An isoleucine on a helix of bacterial small ribosomal subunit protein bS16 lies at the heart of the site studied here, flanked by lysines and close to a proline-bearing loop. The binder is a 124-residue nanobody. Every structure and outcome below is a computed view of the interface, and nothing has been measured at the bench.

Target sequence: MLVKIRLMRIGSKKNPFYRIVATDSRSPRDGKFLEILGHYDPRKKPHHVEINTDRVKDWISKGAQPTVRVGRLISELN

Starting nanobody: QVQLQESGGGLVQAGGSLRLSCATSTHLSSLVSVAWFRQAPGKEREFVAVLLLVFNITDYANSVKNRFTISRDNAKNTVYLQMNSLKPEDTAVYYCAAGLRFGRYRDPESWDNWGQGTQVTVSS

Folding the sequences together gives this model.
């Protein structure tokens, strides 16, 4: 019910790479996620984002809230 | 408060097409989502289609999938519903709704901003 769609960094500070994940907003301590929804590679030119749109819309239809950072990322692609 | 104005409804024969328009009082970039709902006499308002503007993702009720298409024109601050292969059961008042937050978009109670509606009547 309290699901966020957020970025999870899996690269390093100087070499970042991200997954876009559905996660329970009430579980802050260990970075567990419910589902991987895509990835974001800012190292590519242009920046590369891949999103599973069917899974994103399913989560959002059930009340998931994209974070501000995810919203900004996706709006930059459009 | 977002003001919405639907247009494009009317009488059409089964198998025909109509395009509905939903003009918004604000730039579409200030909205998270726009949806179409419909209400037939004696029935509850039901979900038809949604456009998640930030994601450019669409979703449809099963009953209209592959017949209806939601789209937008950012320059005109307008969202459209193209309705093809219309059936008598599509007869209803069609409402657009706009969201400033993400939510359970298939649920009419999740929406605070509604147009006044436009009548679509499909004759057999």

Numbering runs sequentially along each chain, with no antibody scheme. At the start, that isoleucine, target I60, meets binder L52 and F55 from CDR2 and F102 and Y105 from CDR3. Binder D59 forms a salt bridge with target K57, while binder R104 lies against target K62. Each variant is built on the best design so far, called the parent.

## Variant 1

With F55Y/D59Q/R104M/Y105S in place, the binder is predicted to bind far worse. No reliable pose emerges. The mutations remove the charge paired with target K57 and the ring lying on target I60 and S61, and either loss could matter.

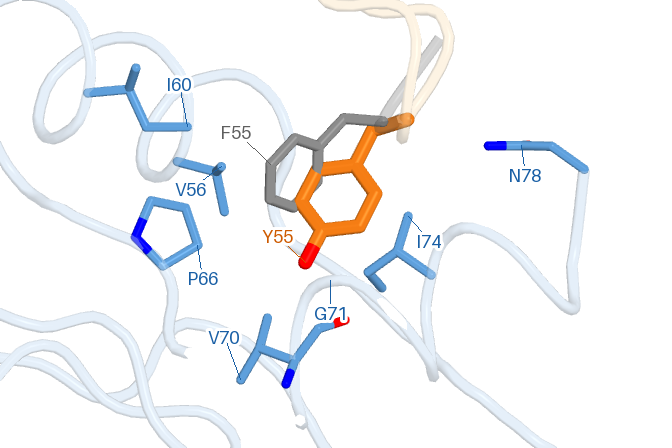
F55Y overlaid on the parent's pose near target I60, P66 and I74, with the old side chain gray, the new one orange and target residues blue. Only one of the repeated predictions is pictured each time, with dashes for its possible hydrogen bonds; the text counts only contacts that most of the models share.

## Variant 2

The modelled grip of the L53N/N56Q/F102L/Y105F variant loosens. Its placement is uncertain. Binder L53 and N56 contribute little contact in the parent, so suspicion falls on the altered CDR3 aromatics, which both rest on target I60.

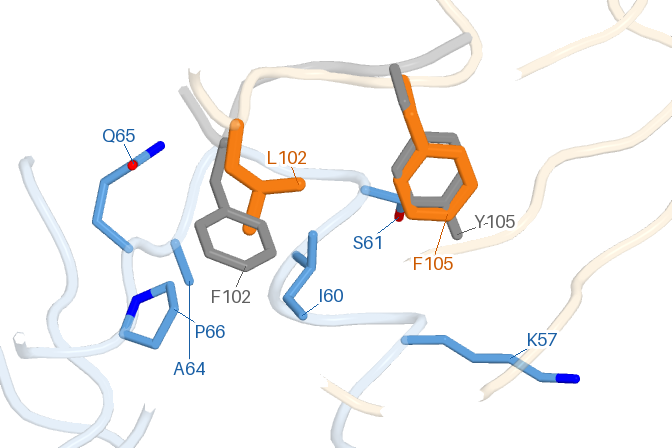
F102L and Y105F beside target I60, S61, Q65 and P66.

## Variant 3

V54F/Y105S on the binder: predicted binding is sharply down against the parent. The complex is unresolved. Phenylalanine may crowd target G71, where valine fits, and serine cannot cover target I60 as a ring does.

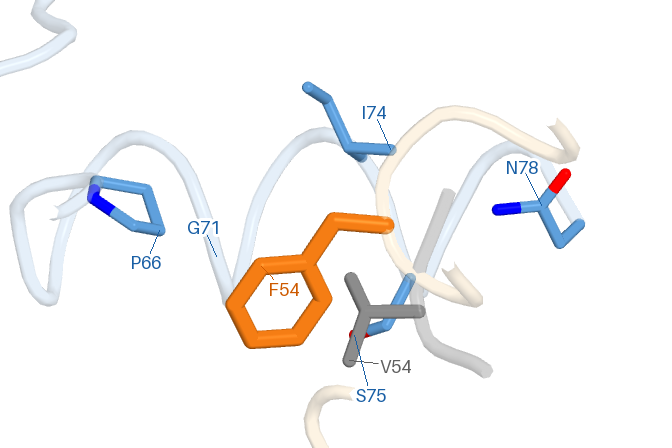
V54F near target G71, I74 and S75.

## Variant 4

So, L53P/F55L/T58I/D59E versus the parent: the variant is expected to bind much more weakly. It finds no dependable pose. The mutations alter both CDR2's hydrophobic contact around target I60 and its polar contacts with target K57, so the cause cannot be singled out.

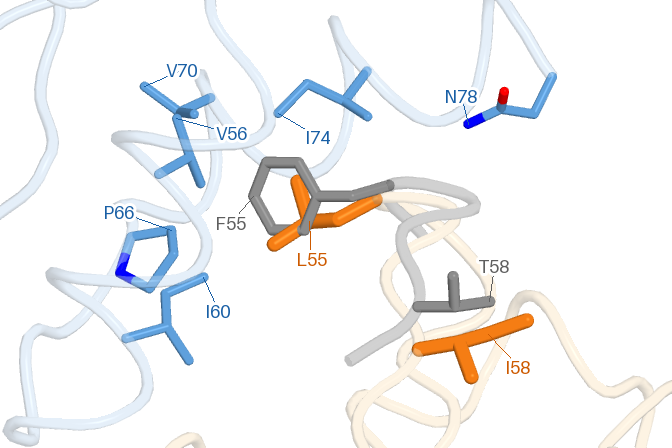
F55L and T58I with target V56, I60, P66 and I74.

## Variant 5

Computed engagement of the target by F55K/R104V wanes steeply. No convincing complex forms. Lysine brings a charge to the nonpolar target patch of V56, I60, P66, V70 and I74, probably at a cost, and valine cannot replace arginine's hydrogen bond to the target K62 backbone.

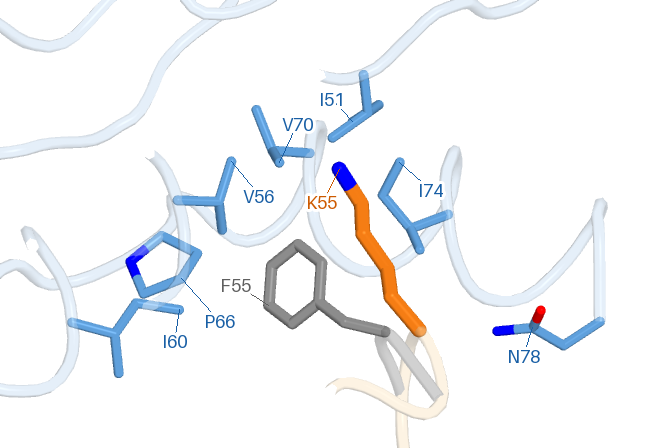
F55K overlaid on the parent's pose among target V56, I60, V70 and I74.

## Variant 6

Carrying N56R/F102T/R104N, the binder is predicted to bind much worse. Its docking is unclear, but shorter, polar residues plausibly give up the CDR3 packing against target I60, P66 and K62.

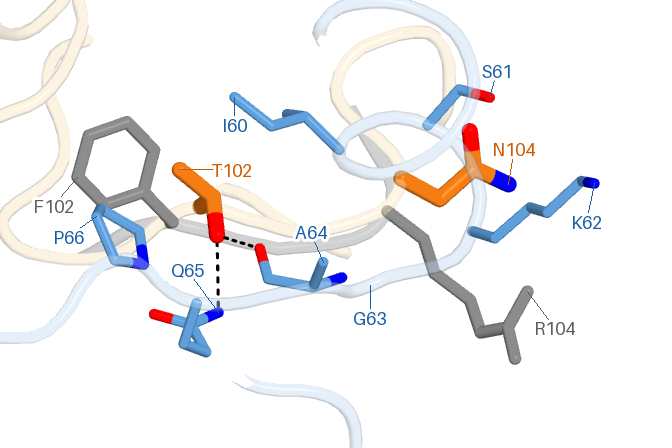
F102T and R104N near target I60, K62 and P66.

## Variant 7

The predicted grip of I57L/R101N neither tightens nor loosens appreciably. Binder L57 keeps target K57 and trades T53 and V56 for I74, while position 101 still has no lasting contact. Target G71 passes from binder V54 to F55; V54 also loses its hydrogen bond to target N78, and F55 leaves target V56. The starting design remains the parent.

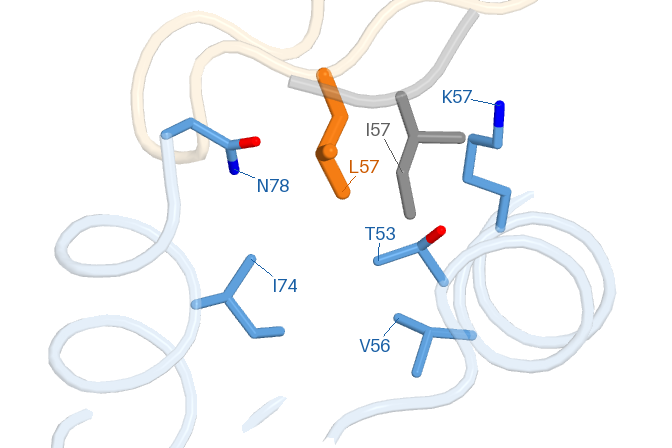
I57L beside target T53, V56, K57 and I74.

## Variant 8

G103V/R104N on the binder: modelled binding is far down. No pose is trustworthy. In the parent, binder G103 skims target I60, G63 and Q65, perhaps leaving no room for valine, and asparagine lacks arginine's reach along target K62.

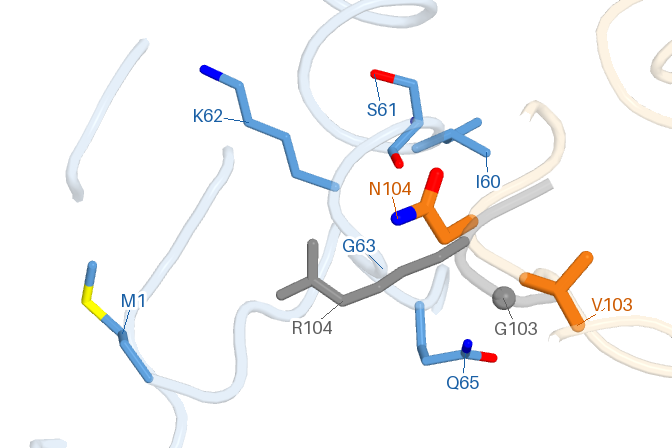
G103V and R104N near target I60, K62, G63 and Q65.

## Variant 9

So, L53P/I57L/F102Y versus the parent: the variant is predicted to bind tighter. Binder Y102 retains the backbone hydrogen bond to target Q65 and the packing on P66, but leaves I60. Binder L57 touches target T53 and K57, dropping V56, and P53 makes no consistent contact. These contacts do not explain the gain, though proline may stiffen CDR2. All three mutations carry forward.

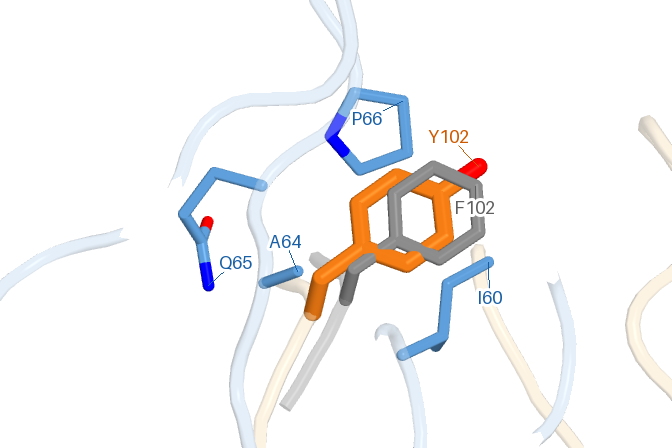
F102Y beside target I60, Q65 and P66.

## Variant 10

Modelled engagement by V54H/F55Y intensifies. Binder H54 leaves target G71 and only grazes S75, while Y55 settles on target P66 and G71 with a backbone hydrogen bond to N78. Binder G103 and Y105 gain main-chain hydrogen bonds with target G63 and S61, respectively. Binder L52 loses target I60, and Y102 loses its Q65 bond and P66 packing. The interface seems to reseat as a whole, and this variant becomes the parent.

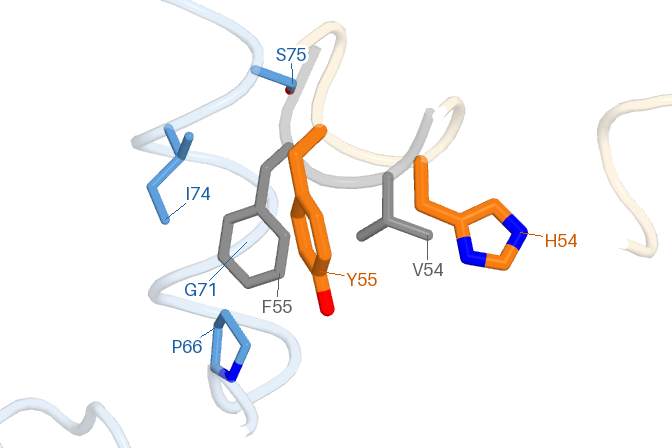
V54H and F55Y near target P66, G71 and S75, with the old binder overlaid on the new pose.

## Variant 11

With Y55L/Y102N in place, the binder is expected to bind better. Binder L55 still covers target P66 and G71, without the bond to N78, and N102 rests on target Q65 as tyrosine does. Leucine apparently suffices for this nonpolar surface, although no new contact accounts for the improvement. Both mutations are kept.

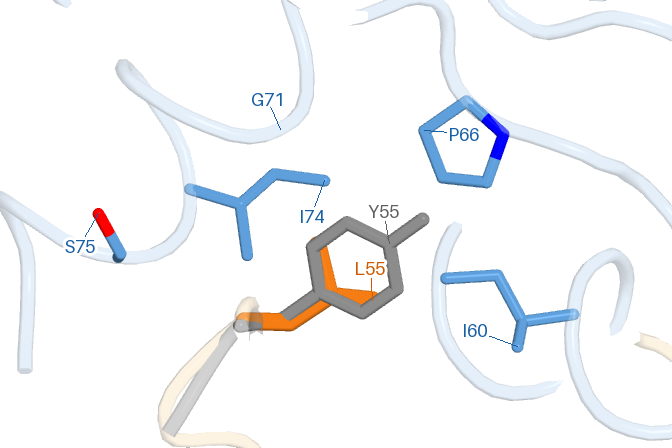
Y55L among target I60, P66, G71 and I74.

## Variant 12

The computed grip of H54Y/N56V/D59F/R104L loosens drastically. The binder cannot be placed reliably. In the parent, N56 now lies against target S75 and N78, with D59 at target K57 and R104 at K62. Hydrophobic replacements may suit these polar neighbours poorly.

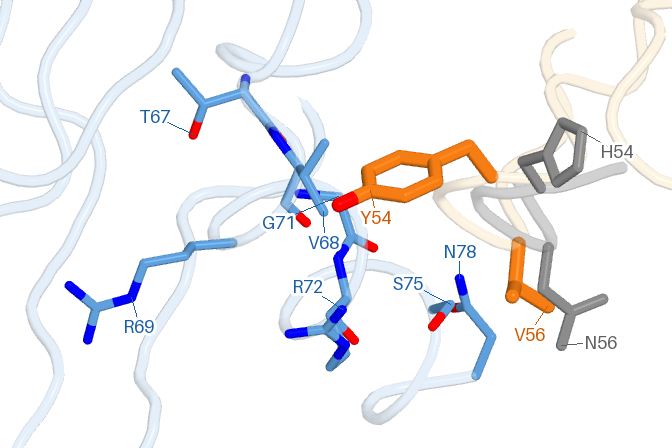
H54Y and N56V overlaid on the parent's pose near target G71, S75 and N78.

## Variant 13

H54Q/L57M/N102Y/R104K on the binder: predicted binding is up. Binder M57 reaches target I60 as well as K57, and Y102 spreads from target Q65 onto I60 and P66. Binder K104 holds target K62, Q54 stays peripheral, and Y105 loses its hydrogen bond to the target K57 backbone. Fuller burial of I60 is a plausible reason, though no mutation is isolated. This is the new parent.

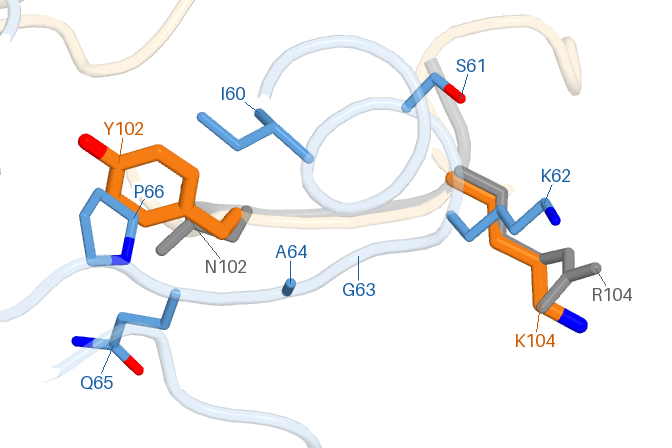
N102Y and R104K beside target I60, K62, Q65 and P66.

## Variant 14

So, M57K/G103K/Y105T versus the parent: the variant is modelled to bind far more weakly. No credible pose remains. Two new lysines would sit near target K57 and K62, inviting repulsion, while target I60 would lose cover from both methionine and tyrosine.

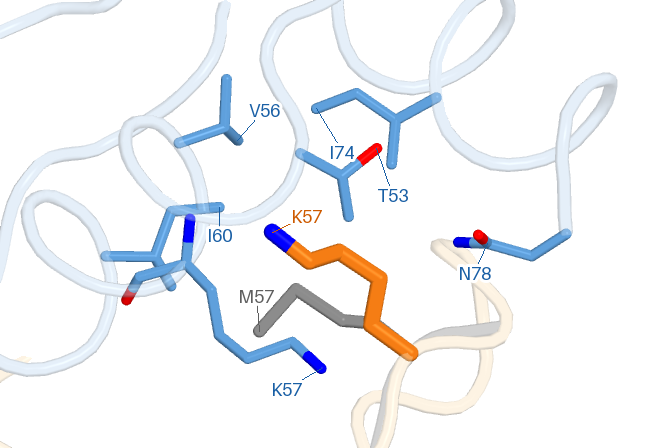
Binder M57K overlaid on the parent's pose near target V56, K57 and I60.

## Variant 15

Predicted engagement by T58S/D59S falls steeply. The pose becomes uncertain, and the parent's contacts hardly explain why: binder T58 bonds to target K57 through backbone, and D59 only brushes that lysine. Threonine may support the local strand conformation, or aspartate may attract the basic surface from a distance.

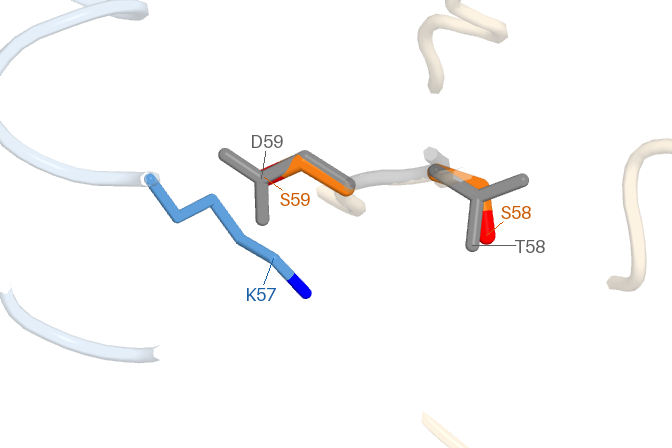
T58S and D59S overlaid on the parent's pose beside target K57.

## Variant 16

With Y102H/Y105F in place, the binder is predicted to bind about the same. Binder H102 keeps target Q65 and P66, exchanging I60 packing for a hydrogen bond to the A64 backbone. Binder F105 preserves the contacts with target I60 and S61, suggesting the hydroxyl is dispensable here. The parent stays.

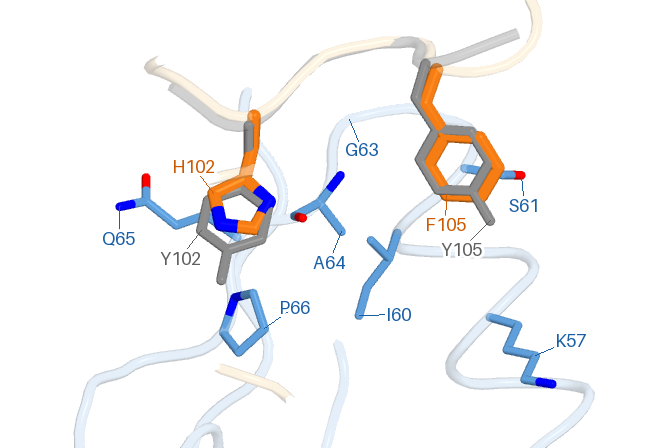
Y102H and Y105F near target I60, S61, A64 and P66.

## Variant 17

The modelled grip of M57S/Y102L/G103P/Y105L loosens greatly. No clear binding mode survives. All four positions border target I60 in the parent, so smaller side chains probably uncover it, and proline may distort the CDR3 turn.

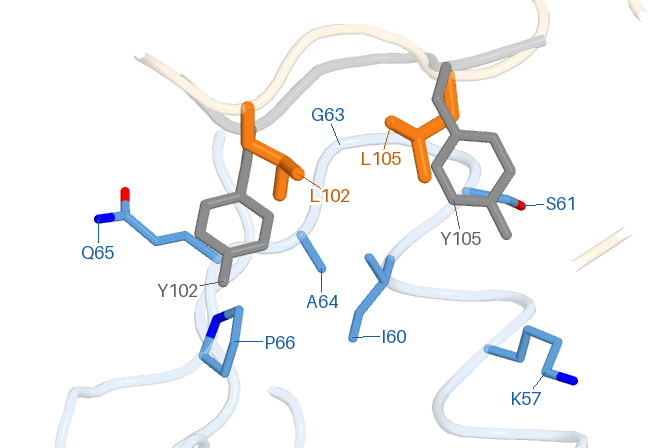
Y102L and Y105L overlaid on the parent's pose near target I60, S61 and P66.

## The resulting design

Variant 13 is the best overall, with a confidently modelled interface and far better predicted binding than the start. Its net mutations are L53P/V54Q/F55L/I57M/F102Y/R104K.

Final nanobody: QVQLQESGGGLVQAGGSLRLSCATSTHLSSLVSVAWFRQAPGKEREFVAVLLPQLNMTDYANSVKNRFTISRDNAKNTVYLQMNSLKPEDTAVYYCAAGLRYGKYRDPESWDNWGQGTQVTVSS

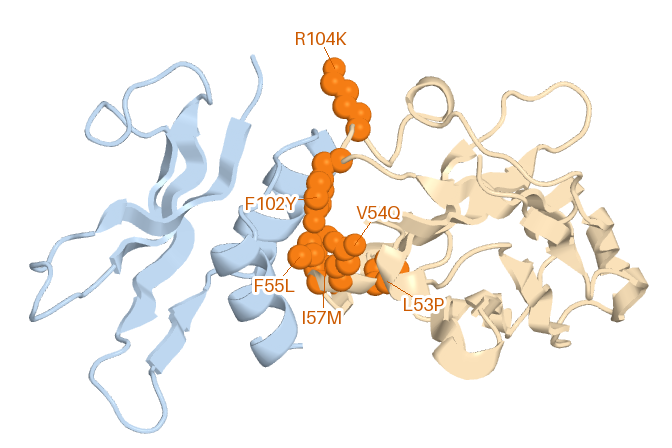
The final complex, with the target pale blue, the binder pale orange and side chains that differ from the start as orange spheres.

## What this target wants

The predictions favor nonpolar cover over target I60, supplied by binder M57, Y102 and Y105, along with leucine at binder 55 against target P66 and G71. Binder 105 appears to need an aromatic ring, either tyrosine or phenylalanine. Position 102 is more permissive, accommodating histidine or asparagine beside target Q65.

At the polar rim, they favor a long, basic side chain at binder 104 along target K62, binder N56 against target S75 and N78, and the binder T58/D59 pair beside target K57. Glycine is the safest choice at binder 103.

Because every variant combines mutations, these preferences are inferences, and context matters: tyrosine and leucine at binder 55 each appear in both gains and losses. The changes to avoid, seen only alongside weaker predicted binding, include lysine at binder 55 or 57, a side chain at 103, an uncharged residue at 104, a nonaromatic residue at 105, and replacement of T58 and D59.